# Shaping an antibody Fv against a DUF2493 domain

A leucine sits among glutamates, a glutamine and a histidine on one helix of this target, a greasy side chain in polar company. The target is a DUF2493 domain-containing protein from a marine sediment metagenome, possibly just one domain of it. All structures and binding outcomes here came from a predictive model, and none was measured.

Target sequence: MKVIIAGSRQIMNYQLVSAVISNTLSKYNIQITEIVSGCAGGVDTLGEQWALEHGVKVEPFPALWDDITVPNALIRTNKFGKQYNARAGFQRNEKMAQYGDVLIAVWDGESRGTRDMIKAAKSKNLAVYVYNTSIGG

Starting Fv: VH: QVQLQQSGSELVRPGASVKLSCKASGYTYSIALIHWVKQRPGQGLEWIGTIFLLFGTIYYDEKFKNKATLTVDTSSSTAFMQLSSLTSEDSAVYFCTRATYSPSRGLYLDYWGQGTLVTVSA VL: QAVVTQESALTTSPGETVTLTCRSSTGAITKNDYVNWVQEKPDHFFTGLIGDITNRLPGVPARFSGSLIGHKAALTITGAQTEDESVYFCALWIKRVAVFGGGTKLTVL

Computed backbone of the complex, before any changes:
Amino acid sequence: MKVIIAGSRQIMNYQLVSAVISNTLSKYNIQITEIVSGCAGGVDTLGEQWALEHGVKVEPFPALWDDITVPNALIRTNKFGKQYNARAGFQRNEKMAQYGDVLIAVWDGESRGTRDMIKAAKSKNLAVYVYNTSIGG
Amino acid sequence: QVQLQQSGSELVRPGASVKLSCKASGYTYSIALIHWVKQRPGQGLEWIGTIFLLFGTIYYDEKFKNKATLTVDTSSSTAFMQLSSLTSEDSAVYFCTRATYSPSRGLYLDYWGQGTLVTVSA
Amino acid sequence: QAVVTQESALTTSPGETVTLTCRSSTGAITKNDYVNWVQEKPDHFFTGLIGDITNRLPGVPARFSGSLIGHKAALTITGAQTEDESVYFCALWIKRVAVFGGGTKLTVL
């Protein structure tokens, strides 16, 4: 199964993310063939590290922030004057949900990118497992 | 231009230990790891172990787990391999090589060290 | 323990196409495996060629390509050059273990 690892960019606890991945795969008997990564910071990067340590292939879906020519782009200008597509992250999440089979999300309960990824995965009828770090604290 | 600089050759006695170094230069944007590899004369390449640079996770080949100890000093960007209880079977050239991950290229071995000759002699 | 098998030696001529193969004892090599190709020139001069089965590293000539052929990883040199005479290793990263093949000595006559 193709497993999407997504979550909050400020979560940097590898031991937590690694345990969530391993325990979820074991508990639900998921036979992983690859990790699907949005290539963002935080949980995405920690999922890539987990994949490499376990010899699992990473399928990358980087957001194309600089491609303002895509359909339905929302063009914004950053503080350095450069134009970007503000919807690139959401569009990337839609592509990941179309590609993957399972979502494992490690979420602070607040990240809008992670909320969108969960919504996209549910709309494609993926199996979705959400671990909300704010409930424990 | 070489991005991994290894320490100089070693002549050591049986039963001693030796600590080899591998200094990386340049920038790392995401995930990087160092493999250590042994090559005896006329032989192929033999993997010893791997250290992941971000969190220091280490994997060893089974036959080297009681022979080699991998460490990293992030402040100096230097990986180390200590070989213990040396015998003539440990006489070889030892290489470090870096693998890096990027979304555009995947996981690839981008640089090799020049090798360190270890000679174990009575 | 996994074993990675390569042809021990191959001979080709300048301008010819030659294919080196890499087989794993643990099963078929698929798109989900991490495979690298490395060139060794005299005096232990190692250079990465191909990562992730197909991805040419920066600066590697376009005549080098990586692929899957059946159950094996393959390195193809299209239009071999005399400087391509080298030893070529494949390396697999399998479940936290790296395994190097025995190497293929390519002779270009």
């Amino acid at each position: 199964m193709k497993v999407i690892i997504a979550g909050s960019r400020q979560i940097m606890n590898y031991q937590l993310v690694s345990a969530v991945i391993s325990n979820t795969l074991s508990k639900y008997n998921i036979q992983i063939t690859e990790i699907v990564s949005g290539c963002a910071g935080g949980v995405d990067t920690l999922g890539e590290q987990w994949a490499l340590e376990h010899g699992v292939k990473v399928e990358p879906f980087p957001a194309l922030w600089d491609d303002i020519t895509v359909p339905n782009a929302l063009i914004r200008t950053n503080k350095f004057g450069k134009q970007y597509n503000a919807r690139a992250g959401f569009q990337r999440n839609e592509k990941m949900a179309q590609y993957g089979d399972v979502l494992i999300a490690v979420w602070d309960g607040e990240s809008r990118g992670t909320r969108d990824m969960i919504k996209a995965a549910k709309s494609k009828n993926l199996a979705v497992y959400v671990y909300n770090t704010s409930i424990g604290g | 231009q070489v991005q991994l600089q290894q320490s100089g050759s070693e002549l050591v006695r049986p039963g001693a230990s030796v600590k080899l170094s591998c200094k990386a230069s340049g920038y790392t944007y995401s995930i990087a790891l160092i493999h250590w590899v042994k090559q005896r004369p006329g032989q192929g390449l033999e993997w010893i172990g791997t250290i992941f640079l971000l969190f220091g996770t280490i994997y060893y080949d089974e036959k080297f787990k009681n022979k080699a100890t991998l460490t990293v000093d992030t402040s100096s960007s230097t990986a180390f391999m200590q070989l213990s209880s040396l015998t003539s079977e440990d006489s070889a050239v030892y290489f470090c090589t870096r693998a890096t991950y990027s979304p555009s290229r995947g996981l690839y071995l981008d640089y090799w060290g020049q090798g360190t000759l270890v000679t174990v002699s009575a | 323990q996994a074993v990675v098998t390569q042809e021990s030696a191959l001979t080709t001529s300048p301008g010819e196409t030659v294919t080196l193969t890499c087989r794993s004892s643990t099963g078929a090599i698929t798109k989900n495996d991490y495979v690298n190709w490395v060139q060794e020139k005299p005096d232990h001069f190692f250079t990465g060629l191909i990562g992730d089965i197909t991805n040419r590293l920066p600066g590697v000539p376009a005549r080098f390509s990586g692929s899957l052929i059946g159950h094996k990883a393959a390195l193809t040199i299209t239009g071999a050059q005399t400087e391509d005479e080298s030893v070529y290793f494949c390396a697999l990263w399998i479940k936290r273990v790296a395994v190097f093949g025995g190497g293929t000595k390519l002779t270009v006559l």

H: and L: mark the antibody's heavy and light chains, and residues without a prefix belong to the target. Numbering is sequential along each chain. Each round was compared with the baseline, the best design up to that point.

## Round 1: H:L54P and H:Y101K

The pairing of H:L54P in CDR-H2 with H:Y101K in CDR-H3 was predicted to be harmful. Proline restricts a loop's backbone, and lysine trades an aromatic ring for a flexible charge. However, neither the starting design nor this variant was placed reliably on the target, so no contacts explained the drop.

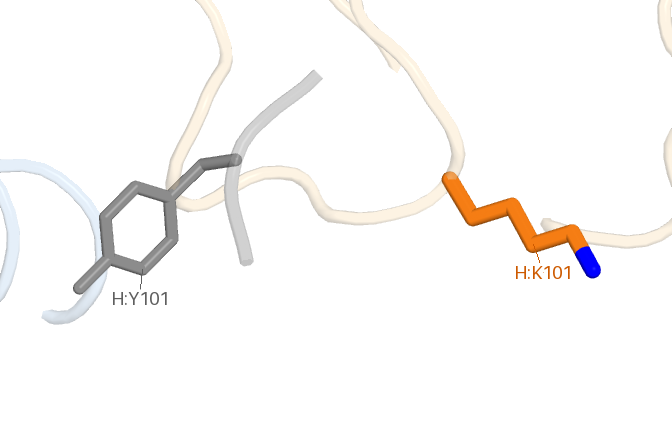
H:Y101K with the old binder laid onto the new pose, old side chain gray and new orange; target residues would be blue, but none is near enough to draw. Only one of the repeated predictions is pictured each time, with dashes for its possible hydrogen bonds; the text follows the consensus of the predictions, so the two can differ.

## Round 2: H:Y101F and L:R96L

With H:Y101F and the CDR-L3 substitution L:R96L, the Fv scored below the baseline. The first removed a hydroxyl and the second a positive charge. The pose remained uncertain, and neither could be singled out as the cause.

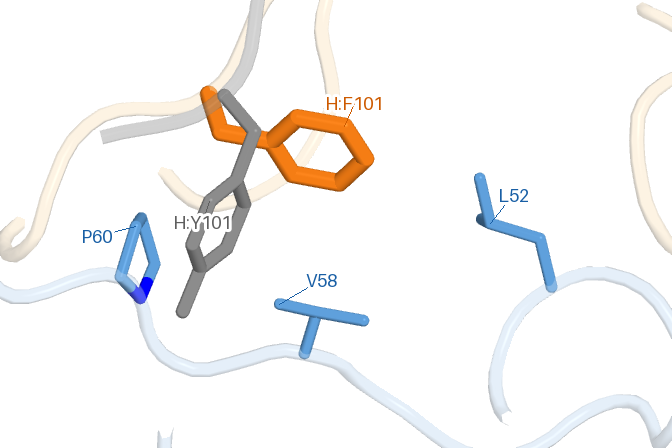
H:Y101F near Leu52, Val58 and Pro60, with the old binder laid onto the new pose.

## Round 3: H:Y101R

On its own, H:Y101R was predicted to be deleterious. This suggested that tyrosine suited the position better than arginine, though there was still no dependable pose to show why.

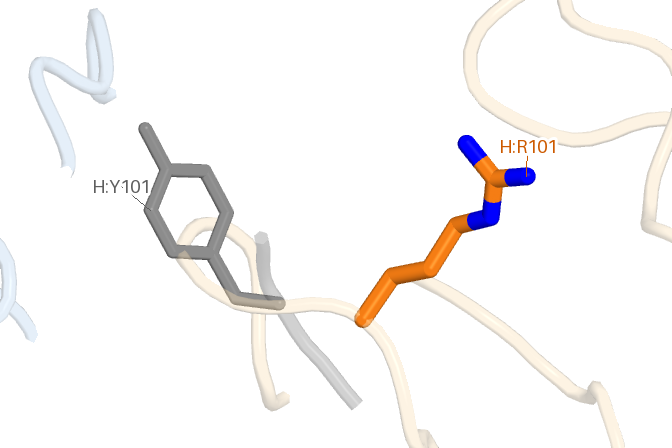
H:Y101R with the old binder laid onto the new pose and no target residue within drawing range.

## Round 4: H:L107I and L:D52W

The variant carrying H:L107I in CDR-H3 and L:D52W in CDR-L2 was expected to be a weaker binder. One substitution moved a branch point, while the other replaced a small acid with a bulky ring. With the docking again unresolved, the starting design remained the baseline.

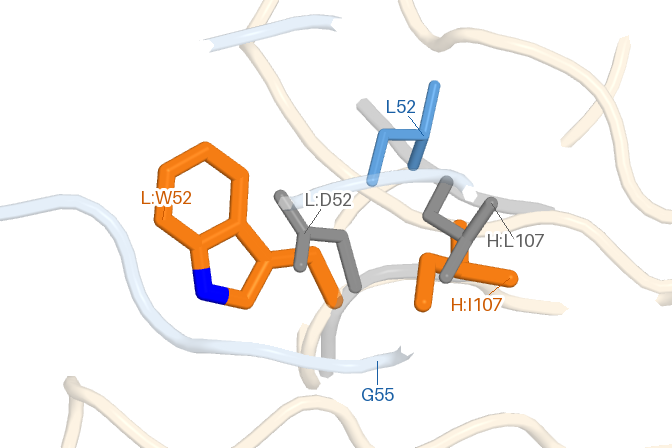
H:L107I and L:D52W with Leu52 and Gly55, the old binder laid onto the new pose.

## Round 5: H:T28S and H:S104T

Combining H:T28S in CDR-H1 with H:S104T in CDR-H3 scored far above the baseline, and both were carried forward. A confident pose now appeared, in which H:Thr104 rested against Pro60 while H:Ser28 made no consistent target contact.

Threonine's extra methyl group offers nonpolar surface to a proline ring, which may have helped anchor the loop. The substitutions were never separated, though, so neither could claim the gain alone.

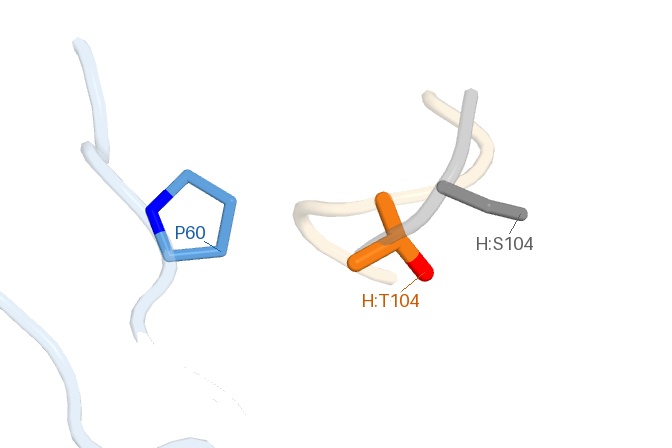
H:S104T beside Pro60.

## Round 6: H:Y101R

Retested on the new baseline, H:Y101R was predicted to be very harmful. H:Tyr101 had lain against Glu48 and Leu52, and with arginine the confident pose vanished.

A nearby glutamate can make arginine look attractive, but the tyrosine probably mattered as a broad surface covering the leucine and the glutamate's carbon chain. The earlier phenylalanine variant also carried another substitution, so the role of the hydroxyl stayed open.

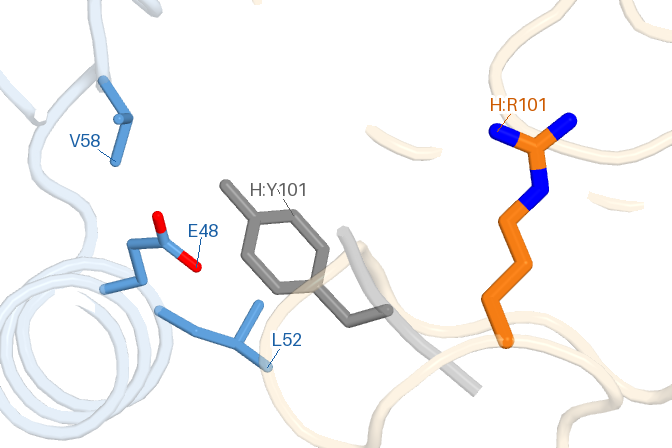
H:Y101R laid onto the earlier pose, near Glu48, Leu52 and Val58.

## Round 7: L:R96G and L:A98F

Together, the CDR-L3 substitutions L:R96G and L:A98F were predicted to be beneficial, and both joined the baseline. L:Arg96 had hydrogen-bonded to His54, whereas glycine only grazed Leu52 and Glu53. Position L:98 had no lasting target contact as either alanine or phenylalanine, and H:Phe52 lost its packing on Leu52.

These contacts did not account for the gain. A change in loop shape was possible, and the His54 hydrogen bond was evidently dispensable in this combination.

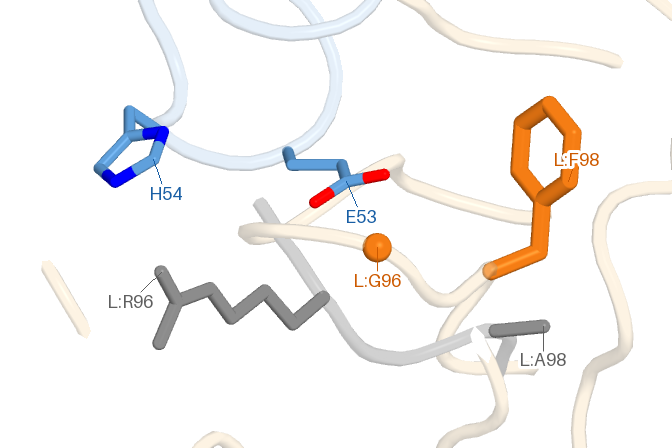
L:R96G and L:A98F with Glu53 and His54.

## Round 8: H:A99S

H:A99S, at the base of CDR-H3, scored far below the baseline. Neither side chain consistently touched the target. Elsewhere, H:Leu107 gained packing on Leu52 and H:Thr57 lost it on Glu53.

Those shifts hardly explained so large a drop. The added hydroxyl may have disturbed the packing that supports the loop.

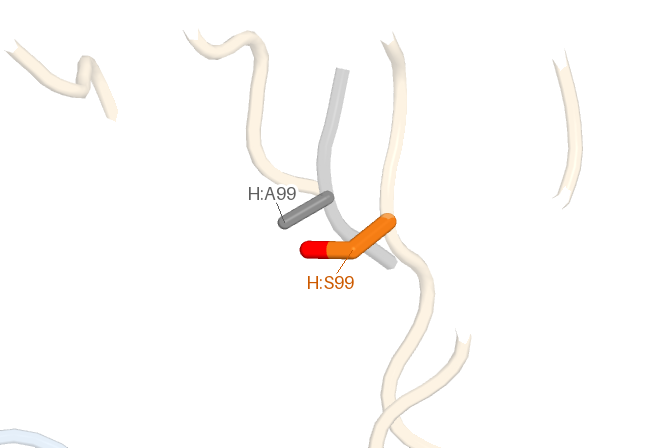
H:A99S, with no target residue close enough to draw.

## Round 9: H:L107N and L:K95R

An Fv with H:L107N and L:K95R was expected to be a much weaker binder. In the baseline, H:Leu107 had no stable target contact and L:Lys95 leaned on His54. The variant could not be docked with confidence.

Asparagine may have removed hydrophobic support from CDR-H3, or arginine's wider head may have fitted poorly by His54. The pair left both possibilities open.

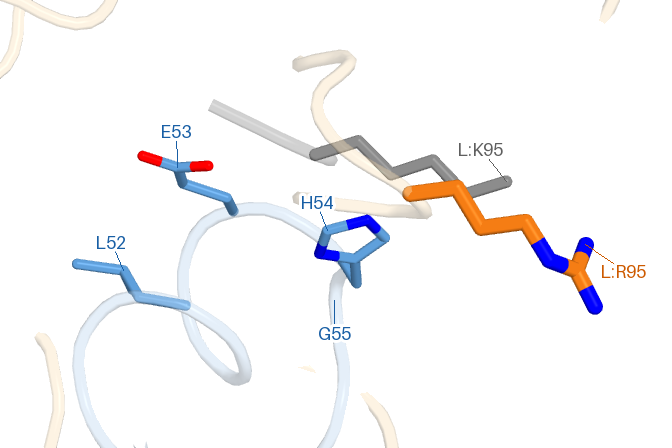
L:K95R near Leu52, Glu53, His54 and Gly55.

## Round 10: H:I31S

The CDR-H1 substitution H:I31S was predicted to be strongly deleterious. Isoleucine had nestled against Thr45, Glu48 and Gln49, and serine kept none of this. H:Phe55 also came away from Met12 and Thr45, as did H:Pro103 from Pro60.

New contacts did not compensate: H:Leu107 reached Leu52, the L:Lys31 backbone hydrogen-bonded to Lys57, and L:Tyr34 bonded to the Val56 backbone. The likely lesson was that polar helix residues still present carbon surface, which a hydrophobic side chain can cover and a small serine cannot.

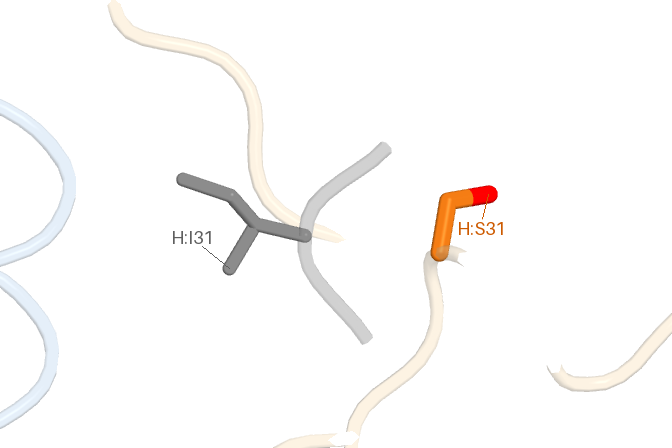
H:I31S with the old binder laid onto the new pose and no target residue near enough to show.

## Round 11: H:I31P and L:N32L

H:I31P with L:N32L in CDR-L1 scored below the baseline. Proline only brushed Gln49, giving up isoleucine's fit along the helix. L:Asn32 had lightly touched Lys57, and leucine did the same while also skimming Glu34.

H:Phe52 shifted from Gln49 to Leu52, H:Phe55 left Met12 and Thr45, and the backbones of L:Lys31 and L:Asp33 gained hydrogen bonds to Lys57. The pattern resembled the serine result, consistent with a need for isoleucine's reach, although L:N32L may have contributed.

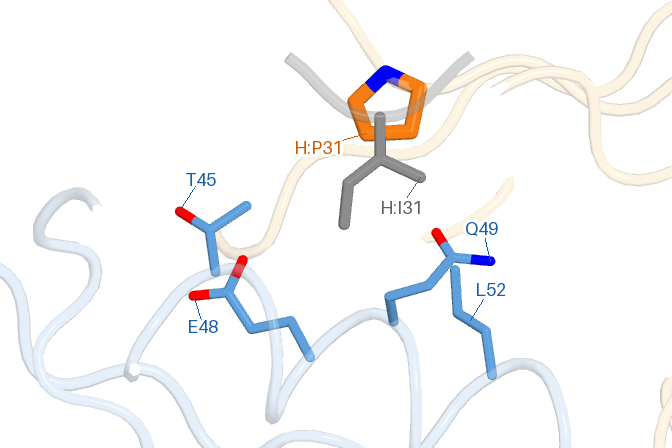
H:I31P with Thr45, Glu48, Gln49 and Leu52.

## Round 12: H:Y59D and L:Y34S

Making H:Y59D in CDR-H2 alongside L:Y34S in CDR-L1 was predicted to be severely harmful. H:Tyr59 had both packed against Glu53 and hydrogen-bonded to it, while L:Tyr34 had covered Leu52. No reliable pose survived.

Aspartate would bring a negative charge toward a glutamate, and serine would leave the leucine less covered. Either could have caused the loss.

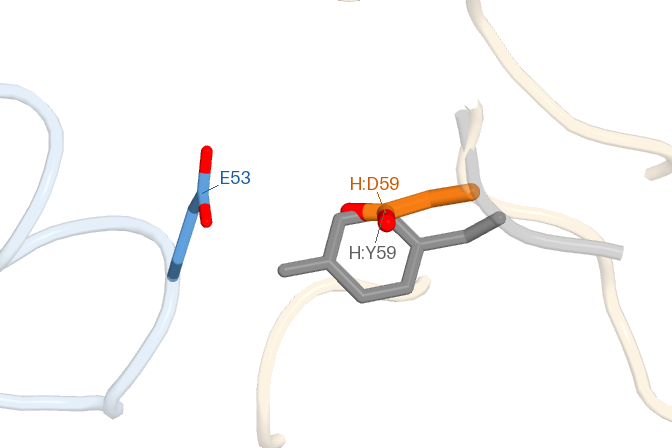
H:Y59D laid onto the earlier pose, beside Glu53.

## Round 13: H:F55T

With H:F55T in CDR-H2, the Fv was expected to be a stronger binder and became the baseline. Phenylalanine had spread over Met12, Tyr14, Thr45, Leu46 and Gln49. Threonine retained the packing on Tyr14 and Gln49 and added a hydrogen bond to Gln49. Next door, H:Leu54 picked up Met12, while H:Thr57 lost its packing on Glu53.

The smaller residue may have satisfied the glutamine's amide while letting its neighbour take over part of the hydrophobic coverage.

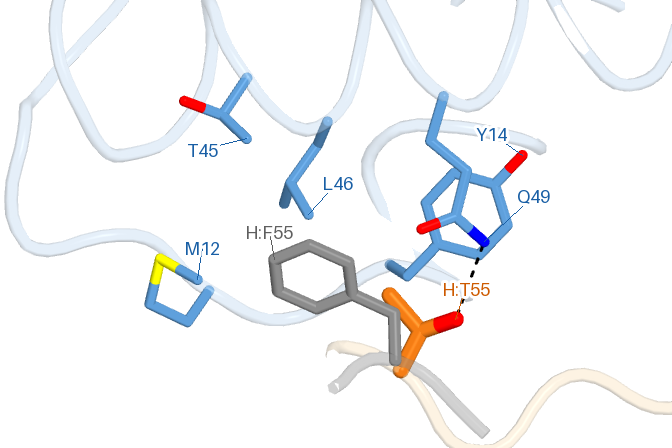
H:F55T with Met12, Tyr14, Thr45, Leu46 and Gln49.

## Round 14: H:Y101R and L:Y34R

The double substitution H:Y101R and L:Y34R scored far below the baseline. Both tyrosines had pressed on Leu52, with H:Tyr101 also meeting Glu48, and the variant had no trustworthy pose. Charged groups probably made poor neighbours for the leucine. Since H:Y101R had already been predicted to be harmful alone, the share of L:Y34R was unclear.

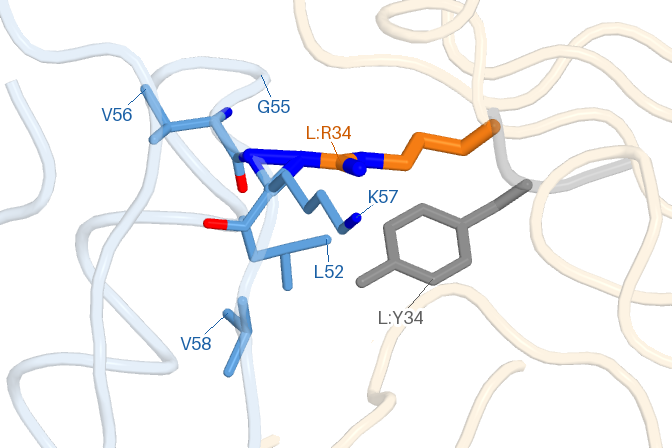
L:Y34R with Leu52, Gly55, Val56, Lys57 and Val58.

## What the predictions favor

The best design came from round 13 and carried H:T28S, H:F55T, H:S104T, L:R96G and L:A98F. It scored far above the start, with a confidently modelled interface.

Final Fv: VH: QVQLQQSGSELVRPGASVKLSCKASGYSYSIALIHWVKQRPGQGLEWIGTIFLLTGTIYYDEKFKNKATLTVDTSSSTAFMQLSSLTSEDSAVYFCTRATYSPTRGLYLDYWGQGTLVTVSA VL: QAVVTQESALTTSPGETVTLTCRSSTGAITKNDYVNWVQEKPDHFFTGLIGDITNRLPGVPARFSGSLIGHKAALTITGAQTEDESVYFCALWIKGVFVFGGGTKLTVL

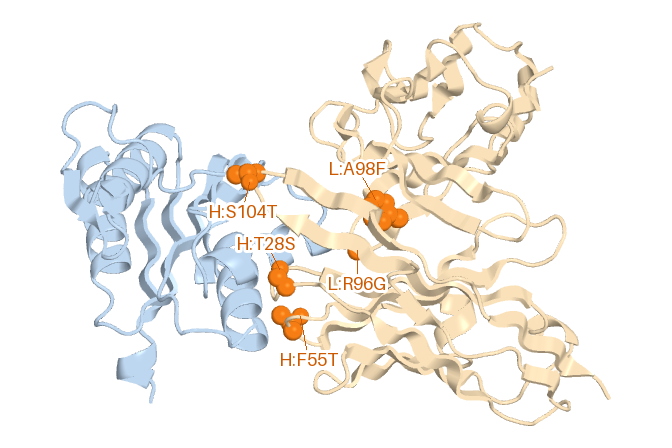
The final complex, target pale blue and binder pale orange, with side chains that differ from the start as orange spheres.

The predictions favored hydrophobic and aromatic cover around Leu52, supplied by H:Ile31, H:Tyr101, L:Tyr34 and L:Trp93, which also hydrogen-bonded to its backbone. Single substitutions supported isoleucine at H:31 and tyrosine at H:101 most directly.

Along the same helix, the model paired polar residues with neutral hydroxyls: H:Thr55 and H:Thr57 for Gln49, and H:Tyr59 for Glu53, with H:Phe52 packed against both target residues. At the edges, H:Leu54 covered Met12, L:Asn32 met Lys57, H:Pro103 lay on Cys39, Glu48 and Pro60, and H:Thr104 touched Pro60 and Pro62.

The predictions argued against shrinking H:Ile31, putting a positive charge at H:101, or replacing H:Ala99 with serine despite its lack of target contact. Less certainly, because they were tested only in pairs, they discouraged an acid facing Glu53 and the loss of the ring at L:34.